# Substitutions in a minibinder against a DUF4116 domain-containing protein

The target is a DUF4116 domain-containing protein from Streptobacillus moniliformis.

Target sequence: MENIKITDKNKAMELLTKGFNNEVVLNGMPQVTDFSEELLADKEVAIALIKQYHHNYEFISEDLKKDKEIGRIYLDIEPRDFQNLHPELRDDFELSKMAVDKWIINLSFVSDRLKDNDEFMRPIIEKDDFRLRYASKRLQEQISKEKEENIGWNVKKDKQQELER

Starting binder: MTELEKAFKEIAHVIARKVLDGEELDPKDILKDIKKKFPDVDSRRLDQIIHLLVRVIRKIGFTEEEVDPDKVFELISKELQ

Predicted structure:
């Protein structure tokens, strides 16, 4: 049995941007599986699909899953689903910072590269030491060492002041 | 009125009451409750409607005691444009 799919872009855009009314409710919103693979690889169609339902991201082409603008649109709609974005987007500094700023829990889902990145992680840890546990082992050790050195420096400074009295 | 149209209006009603009661709008919790009321309606379609309505409500900061479905339809249509 043949599964007939929507292949015409003008038809797809009409269906995806048609106003929401009783007729749309009665006839049903188009399902992402109704669209051809070619249309799921068309950026304009993919954006319309994601605006309709952000989980449609799962079905767009692999190239579009890596698209930074699509990532921004997805996060504007539902930042709590950051973990579902393609790993390349979760490795993007700007998008990952946006996601963590919107919901701190997203920090656990940023890439290992960003968890090892001083520019990315240090401001977060400076605001809340608890977040140190999400950093790479290298960064955790380095920051712990820096704290020990600062404590040692303060002890040494106080001892020197006592002697100079 | 179709089951889907009834579900849409019930979802809008549930969301409006949660806003008025100061409850968090969690689409997963809403879907769980709505699936019980409309077991014959496709869960994916219910979830789509829930997410659209939650997104609209979050954007406008809904304060009305009762949701006007026609006004909500207009707001959703604008959001999809």
């Amino acid at each position: 049995m043949e599964n007939i799919k929507i292949t015409d872009k003008n038809k797809a855009m009409e269906l995806l941007t048609k106003g929401f009314n009783n007729e749309v409710v009665l006839n049903g919103m188009p399902q992402v599986t109704d669209f051809s693979e070619e249309l799921l690889a068309d950026k304009e169609v993919a954006i319309a699909l994601i605006k309709q339902y952000h989980h449609n991201y799962e079905f767009i082409s692999e190239d579009l899953k890596k698209d930074k603008e699509i990532g921004r649109i997805y996060l504007d709609i539902e930042p709590r689903d950051f973990q579902n974005l393609h790993p390349e987007l979760r490795d993007d500094f700007e998008l990952s910072k946006m996601a963590v700023d919107k919901w701190i829990i997203n920090l656990s889902f940023v890439s290992d590269r960003l968890k090892d990145n001083d520019e990315f992680m240090r401001p977060i840890i400076e605001k809340d030491d608890f977040r140190l546990r999400y950093a790479s082992k290298r960064l955790q050790e380095q920051i712990s060492k820096e704290k020990e050195e600062n404590i040692g420096w303060n002890v040494k400074k106080d001892k020197q002041q006592e002697l100079e009295r | 009125m179709t089951e889907l149209e009834k579900a849409f209006k019930e979802i809008a009603h549930v969301i409006a009451r949660k806003v008025l009661d100061g409850e968090e709008l969690d689409p997963k919790d809403i879907l769980k409750d709505i699936k019980k009321k409309f077991p014959d309606v496709d869960s994916r379609r219910l979830d789509q409607i829930i997410h659209l309505l939650v997104r609209v409500i979050r954007k406008i900061g809904f304060t009305e005691e009762e949701v006007d479905p026609d006004k909500v339809f207009e707001l959703i249509s604008k959001e999809l444009q």

Nothing here was measured: all structures and effects on binding are model predictions.

## R44F, R58S, F73V and L80N

In the starting binder, the first reference, R44 lies against target Y53 and hydrogen-bonds to N56. Binder R58 pairs with target E78, F73 rests on target N21 and N22, and L80 grazes target T17. In predicted binding, replacing all four is a step backward. No reliable pose emerges, so the responsible substitution cannot be identified.

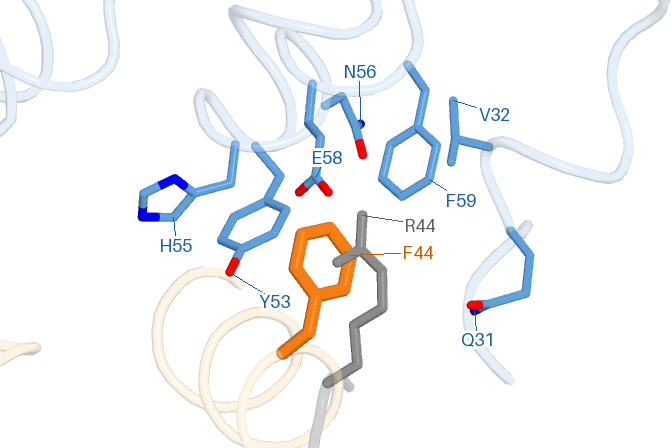
R44F near target Y53 and N56, with the old side chain gray, the new one orange and target residues blue. Dashes in these pictures mark polar contacts in a single prediction; the text counts only contacts that most of the models share.

## E5A

E5, in the binder's first helix, only brushes target L26. With alanine in place, the binder is predicted to outperform the reference. A5 packs against L26, and binder Q48 switches its hydrogen bond from target Q31 to Q52. A nonpolar side chain probably suits the leucine better than a carboxylate does. This variant becomes the reference.

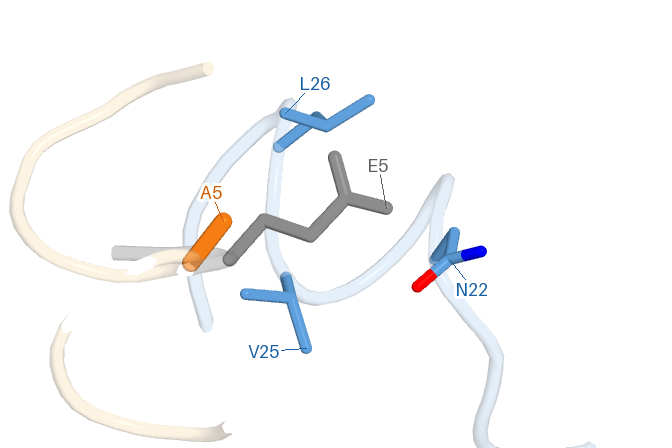
E5A beside target N22, V25 and L26.

## L4F, E24P, R45S and F73G

Binder L4 grazes target V25, loop residue E24 pairs with target R80, R45 meets target Q31, and F73 covers target F20, N21 and N22. Once these substitutions are in the sequence, predicted affinity is essentially unchanged. F4 packs on target V25 and G28, while the other three positions lose most or all of their contact. Gains and losses may cancel, and the reference stays.

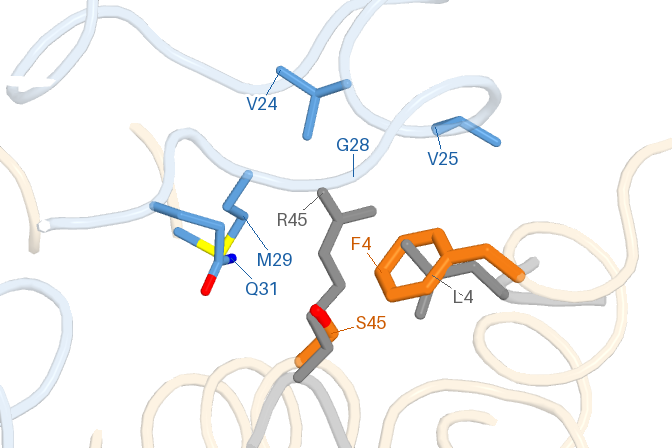
L4F and R45S near target V25, G28 and Q31.

## I76K

I76, in the binder's fourth helix, packs against target F20. Of the reference and the I76K variant, the better predicted binder is the reference. Lysine finds no lasting contact, and binder F73 also leaves F20. The aromatic ring apparently needs a hydrophobic partner here, which a flexible, charged residue does not supply.

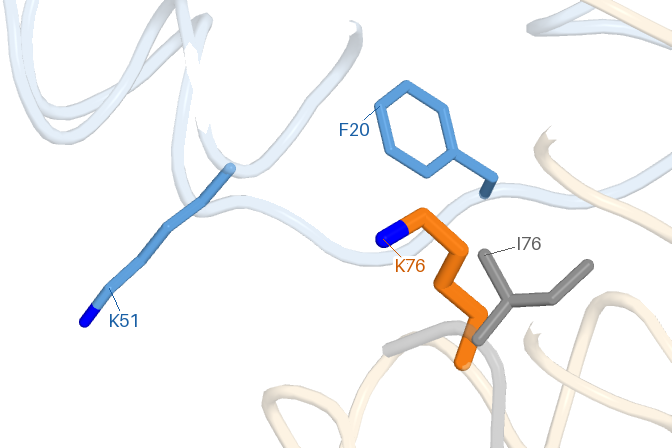
I76K with target F20 and K51.

## I60V and Q81E

Binder I60 has no stable target contact, and the terminal Q81 skims target T17 and K51. In predicted binding, the pair is neither a gain nor a loss. Both positions keep their marginal roles, with no salt bridge from E81 to target K51. Neither substitution is retained.

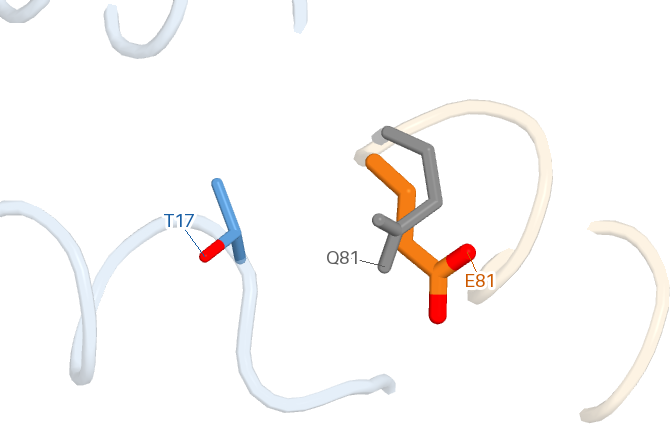
Q81E beside target T17.

## F8V and L80H

Binder F8 and L80 both pack on target F20, and L80 also reaches Q52. With these substitutions, the binder is predicted to underperform the reference. The pose shifts: V8 meets target L26 instead of F20, and H80 keeps F20 but loses Q52. Thinner hydrophobic cover around F20 is a plausible cause, though either change could be responsible.

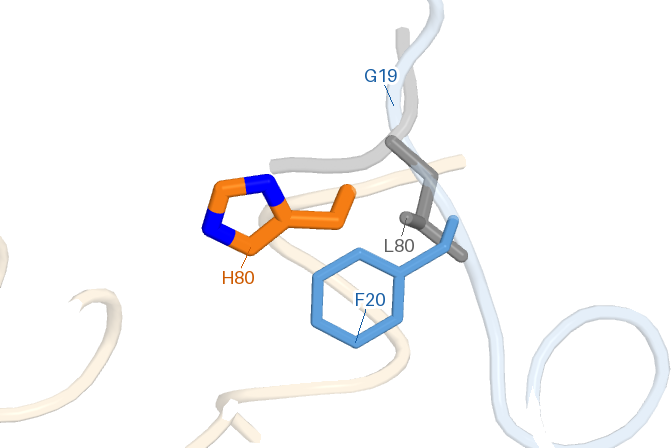
L80H near target G19 and F20, with the old binder overlaid on the new pose.

## A5E, E24P, R58K and F73Q

Binder A5 contacts target L26, E24 pairs with target R80, and F73 spans target F20 to N22, while R58 now has no steady partner. With all four replaced, affinity is expected to be lower. P24 loses the salt bridge, Q73 retains only target N21, and E5 sits against target L26. The glutamate is a likely contributor, since it reverses a substitution that helped on its own.

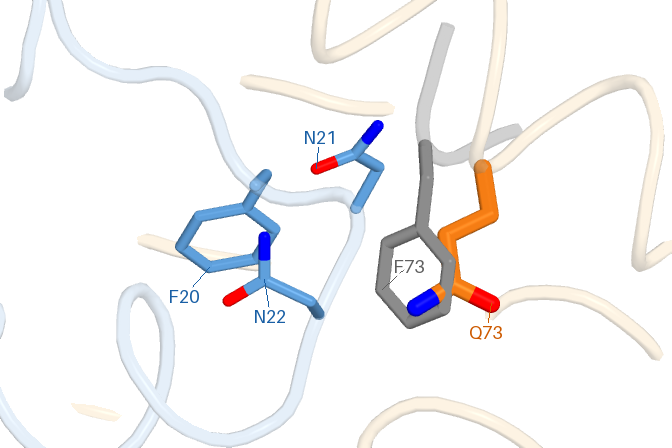
F73Q beside target F20, N21 and N22.

## A12K, P69S, F73D and S77A

Binder A12 and P69 make no lasting target contact. F73 lies across target F20 to N22, and S77 touches target G19 and hydrogen-bonds to the F20 backbone. Of the two designs, the better predicted binder is the variant. D73 keeps only target N21 and A77 loses the hydrogen bond, but binder T2 bonds to target N27, A5 reaches target E23 and R45 reaches target M29. The benefit may come from these adjustments elsewhere and cannot be assigned to one substitution. All four are carried forward.

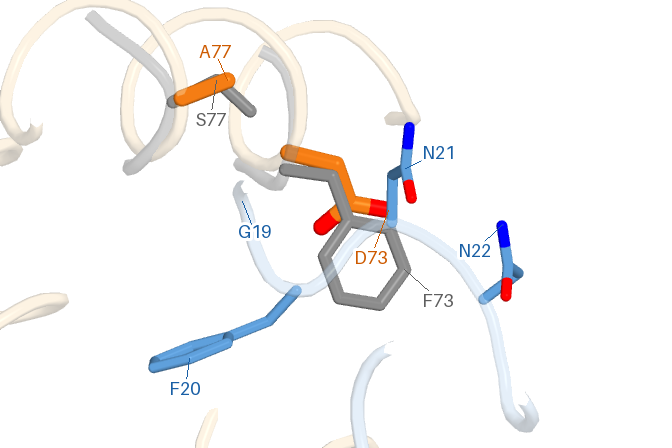
F73D and S77A along target G19, F20, N21 and N22.

## L53V and E74K

Neither L53, in the binder's third helix, nor E74, in its fourth, holds a target contact. In predicted binding, the pair is an improvement over the reference. The new residues also stay clear of the target, while binder L4 and F8 gain target V25 and other first-helix contacts lapse. The contacts offer no clear explanation. Both substitutions join the reference.

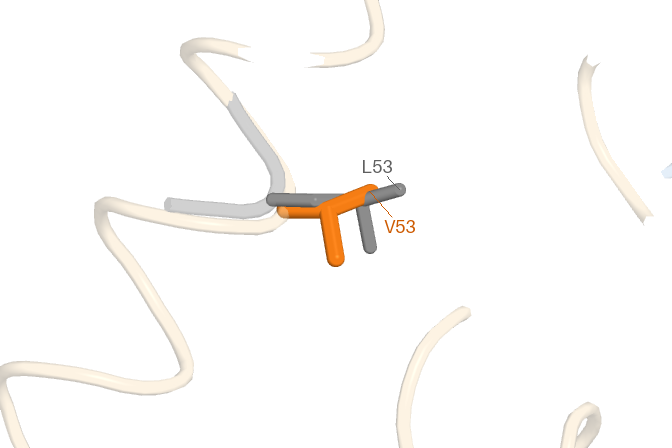
L53V, with no target residue close enough to be drawn.

## H13Y and D73K

Binder H13 has no steady partner, and D73 rests on target N21. With these substitutions, the binder is predicted to fall far short of the reference. Neither new residue engages the target, the pose moves, and binder R45 loses its hydrogen bond to the target M29 backbone. New salt bridges to target R80 and D81 do not compensate. The charge reversal may be responsible, but it is not isolated.

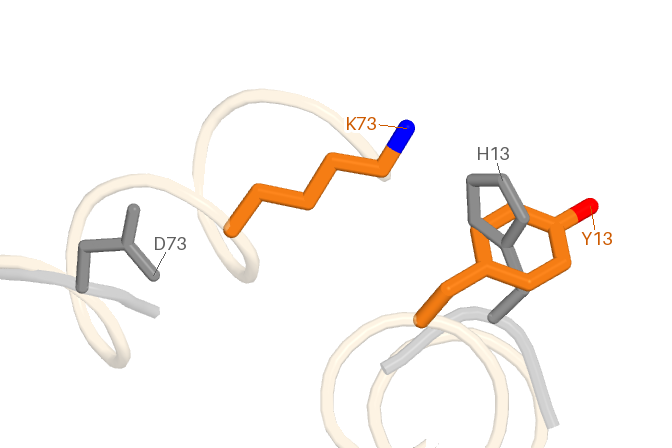
D73K and H13Y, with the old binder overlaid on the new pose and no target residue near enough to show.

## R45Y and L52V

In the binder's third helix, R45 bonds to the target M29 backbone and packs on M29 and Q31, while L52 contacts target F20. Once both are replaced, predicted affinity is much lower. Y45 lies on target G28 and M29 without the hydrogen bond. V52 still touches F20, but the pose shifts and binder F8 loses that ring. Tyrosine probably cannot reproduce arginine's bonding to the loop, and the shorter valine may add to the loss.

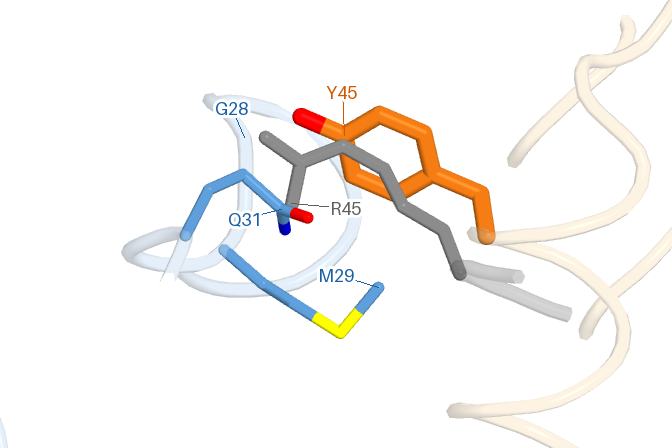
R45Y near target G28, M29 and Q31.

## A5M and K9I

Binder A5 now only skims target V25 and L26, and K9 has no lasting contact. Of the reference and this variant, the better predicted binder is the variant. M5 packs on target E23 and L26, and binder T2 gains hydrogen bonds to E23, while I9 stays off the target. Methionine's nonpolar reach plausibly seats the first helix better, although I9 could help indirectly. Both are carried forward.

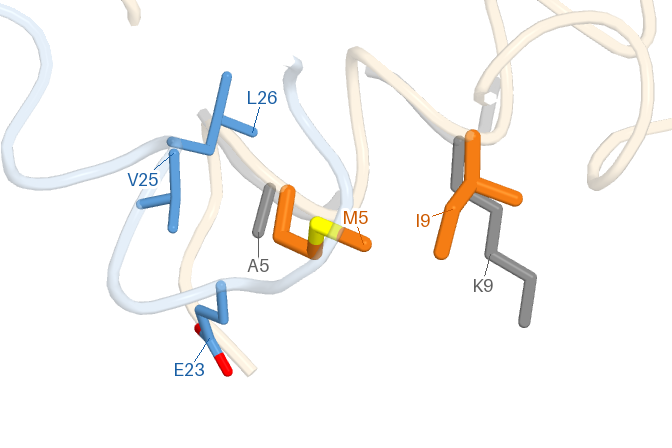
A5M and K9I with target E23, V25 and L26.

## M5E, E24P, I57K and D70G

Binder M5 lies against target E23 and L26, whereas E24, I57 and D70 have no stable target contacts. In predicted binding, this set is a large step backward. E5 contacts target N22, V25 and L26 but not E23, and binder T2 also loses E23. Repulsion between the glutamates would fit the earlier results at position 5, though the other substitutions may disturb the binder's fold.

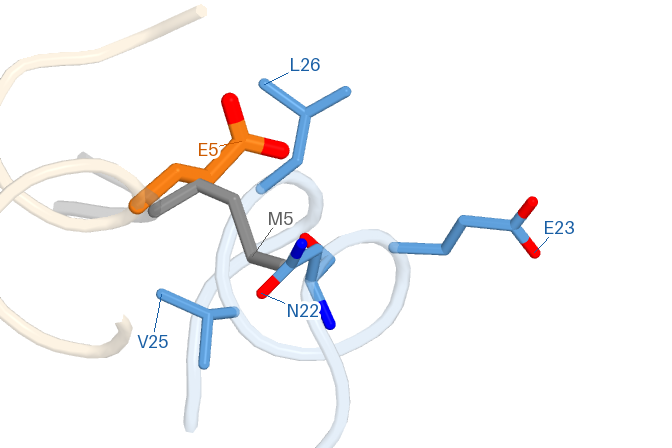
M5E among target N22, E23, V25 and L26.

## F8H and Q48E

Binder F8 packs on target F20 and L26, while Q48 packs on target M29 and Y53 and bonds to Q52. With both replaced, the binder is predicted to underperform the reference by a wide margin. H8 keeps its neighbors and adds a bond to the target F20 backbone, and E48 trades target M29 for F20. Contacts largely persist, so the cost may lie in burying a polar ring and a charge beside F20.

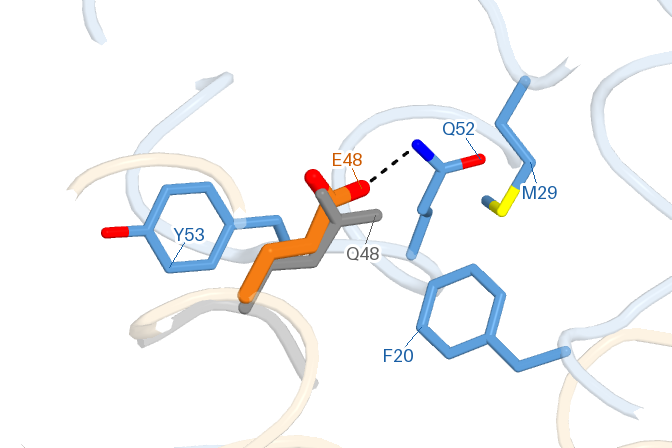
Q48E with target F20, M29, Q52 and Y53.

## F8L, R45Y, D47N and A77Y

Binder F8 covers target F20 and L26, R45 bonds to the backbone of target M29 and P30, D47 bonds to target Y53, and A77 grazes target T17 and G19. Once all four change, affinity is expected to be far lower. The model settles on no dependable pose. Altering several anchors together is a likely cause, but their shares are unknown.

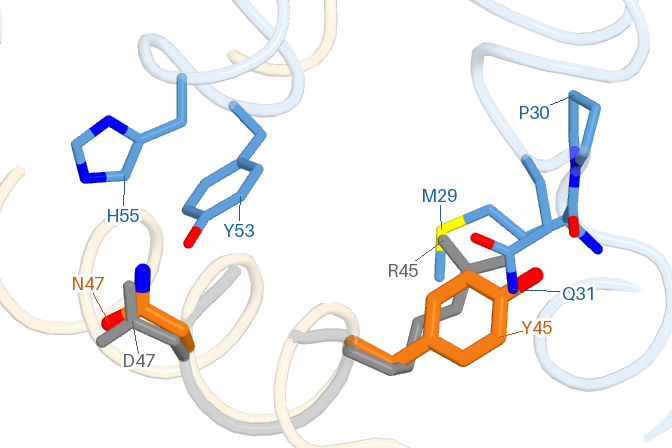
R45Y and D47N near target M29, P30 and Y53, with the variant overlaid on the earlier design's pose.

## R45I and I49W

Binder R45 holds the target backbone at M29 and P30, and I49 lightly touches target F20 and L26. Of the two designs, the reference is by far the better predicted binder. W49 packs on target F20 and V25, but I45 makes no stable contact and binder T2 loses target E23. Isoleucine's side chain cannot hydrogen-bond, and the bulky tryptophan may displace the first helix.

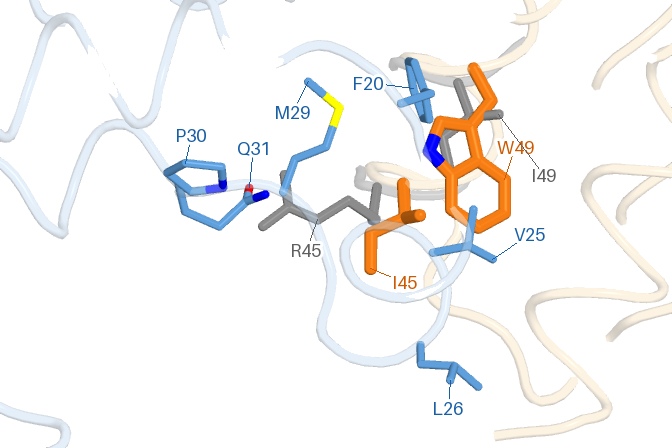
I49W and R45I near target F20, V25, M29 and P30.

## M5Q and R44F

Binder M5 packs on target E23 and L26, and R44 lies on target Y53 while bonding to N56. In predicted binding, the pair is a major step backward, and no trustworthy pose results. Both variants containing R44F lack one, which suggests that arginine's polar tip matters, although the substitution never appears alone.

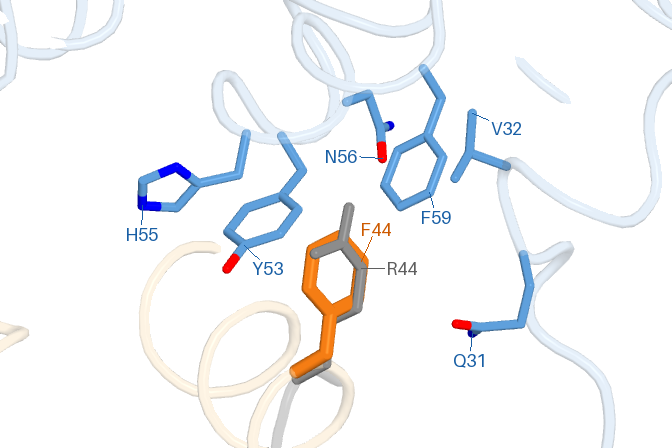
R44F near target Y53, H55 and N56.

## What the predictions favor

The best design overall is the reference established by A5M and K9I. It is predicted to bind far better than the start, with a confidently modelled interface, and carries E5M, K9I, A12K, L53V, P69S, F73D, E74K and S77A.

Final binder: MTELMKAFIEIKHVIARKVLDGEELDPKDILKDIKKKFPDVDSRRLDQIIHLVVRVIRKIGFTEEEVDSDKVDKLIAKELQ

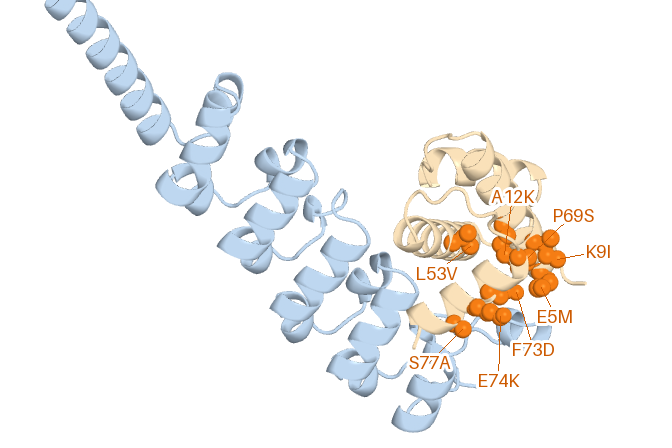
The final complex, with the target pale blue, the binder pale orange and side chains that differ from the start as orange spheres.

The predictions favor hydrophobic cover for target F20, supplied by binder F8, L52, I76 and L80, and for target L26, supplied by binder L4, M5 and F8. Beside this patch, binder T2 hydrogen-bonds to target E23 and N27.

The third helix appears to need side chains that can hydrogen-bond. Binder R44 and D47 engage target Y53, with R44 also reaching N56. Binder Q48 bonds to target Q52, R45 to the backbone of target M29 and P30, and R55 to that of target K51. An aromatic residue at binder position 73 and a salt bridge from position 24 seem dispensable.

The clearest things to avoid, each supported by a single substitution, are glutamate at binder position 5 and lysine at 76. Evidence from combined substitutions also disfavors smaller or more polar residues at 8, phenylalanine at 44, glutamate at 48, lysine at 73, and tyrosine or isoleucine at 45, although serine there was tolerated in an earlier background.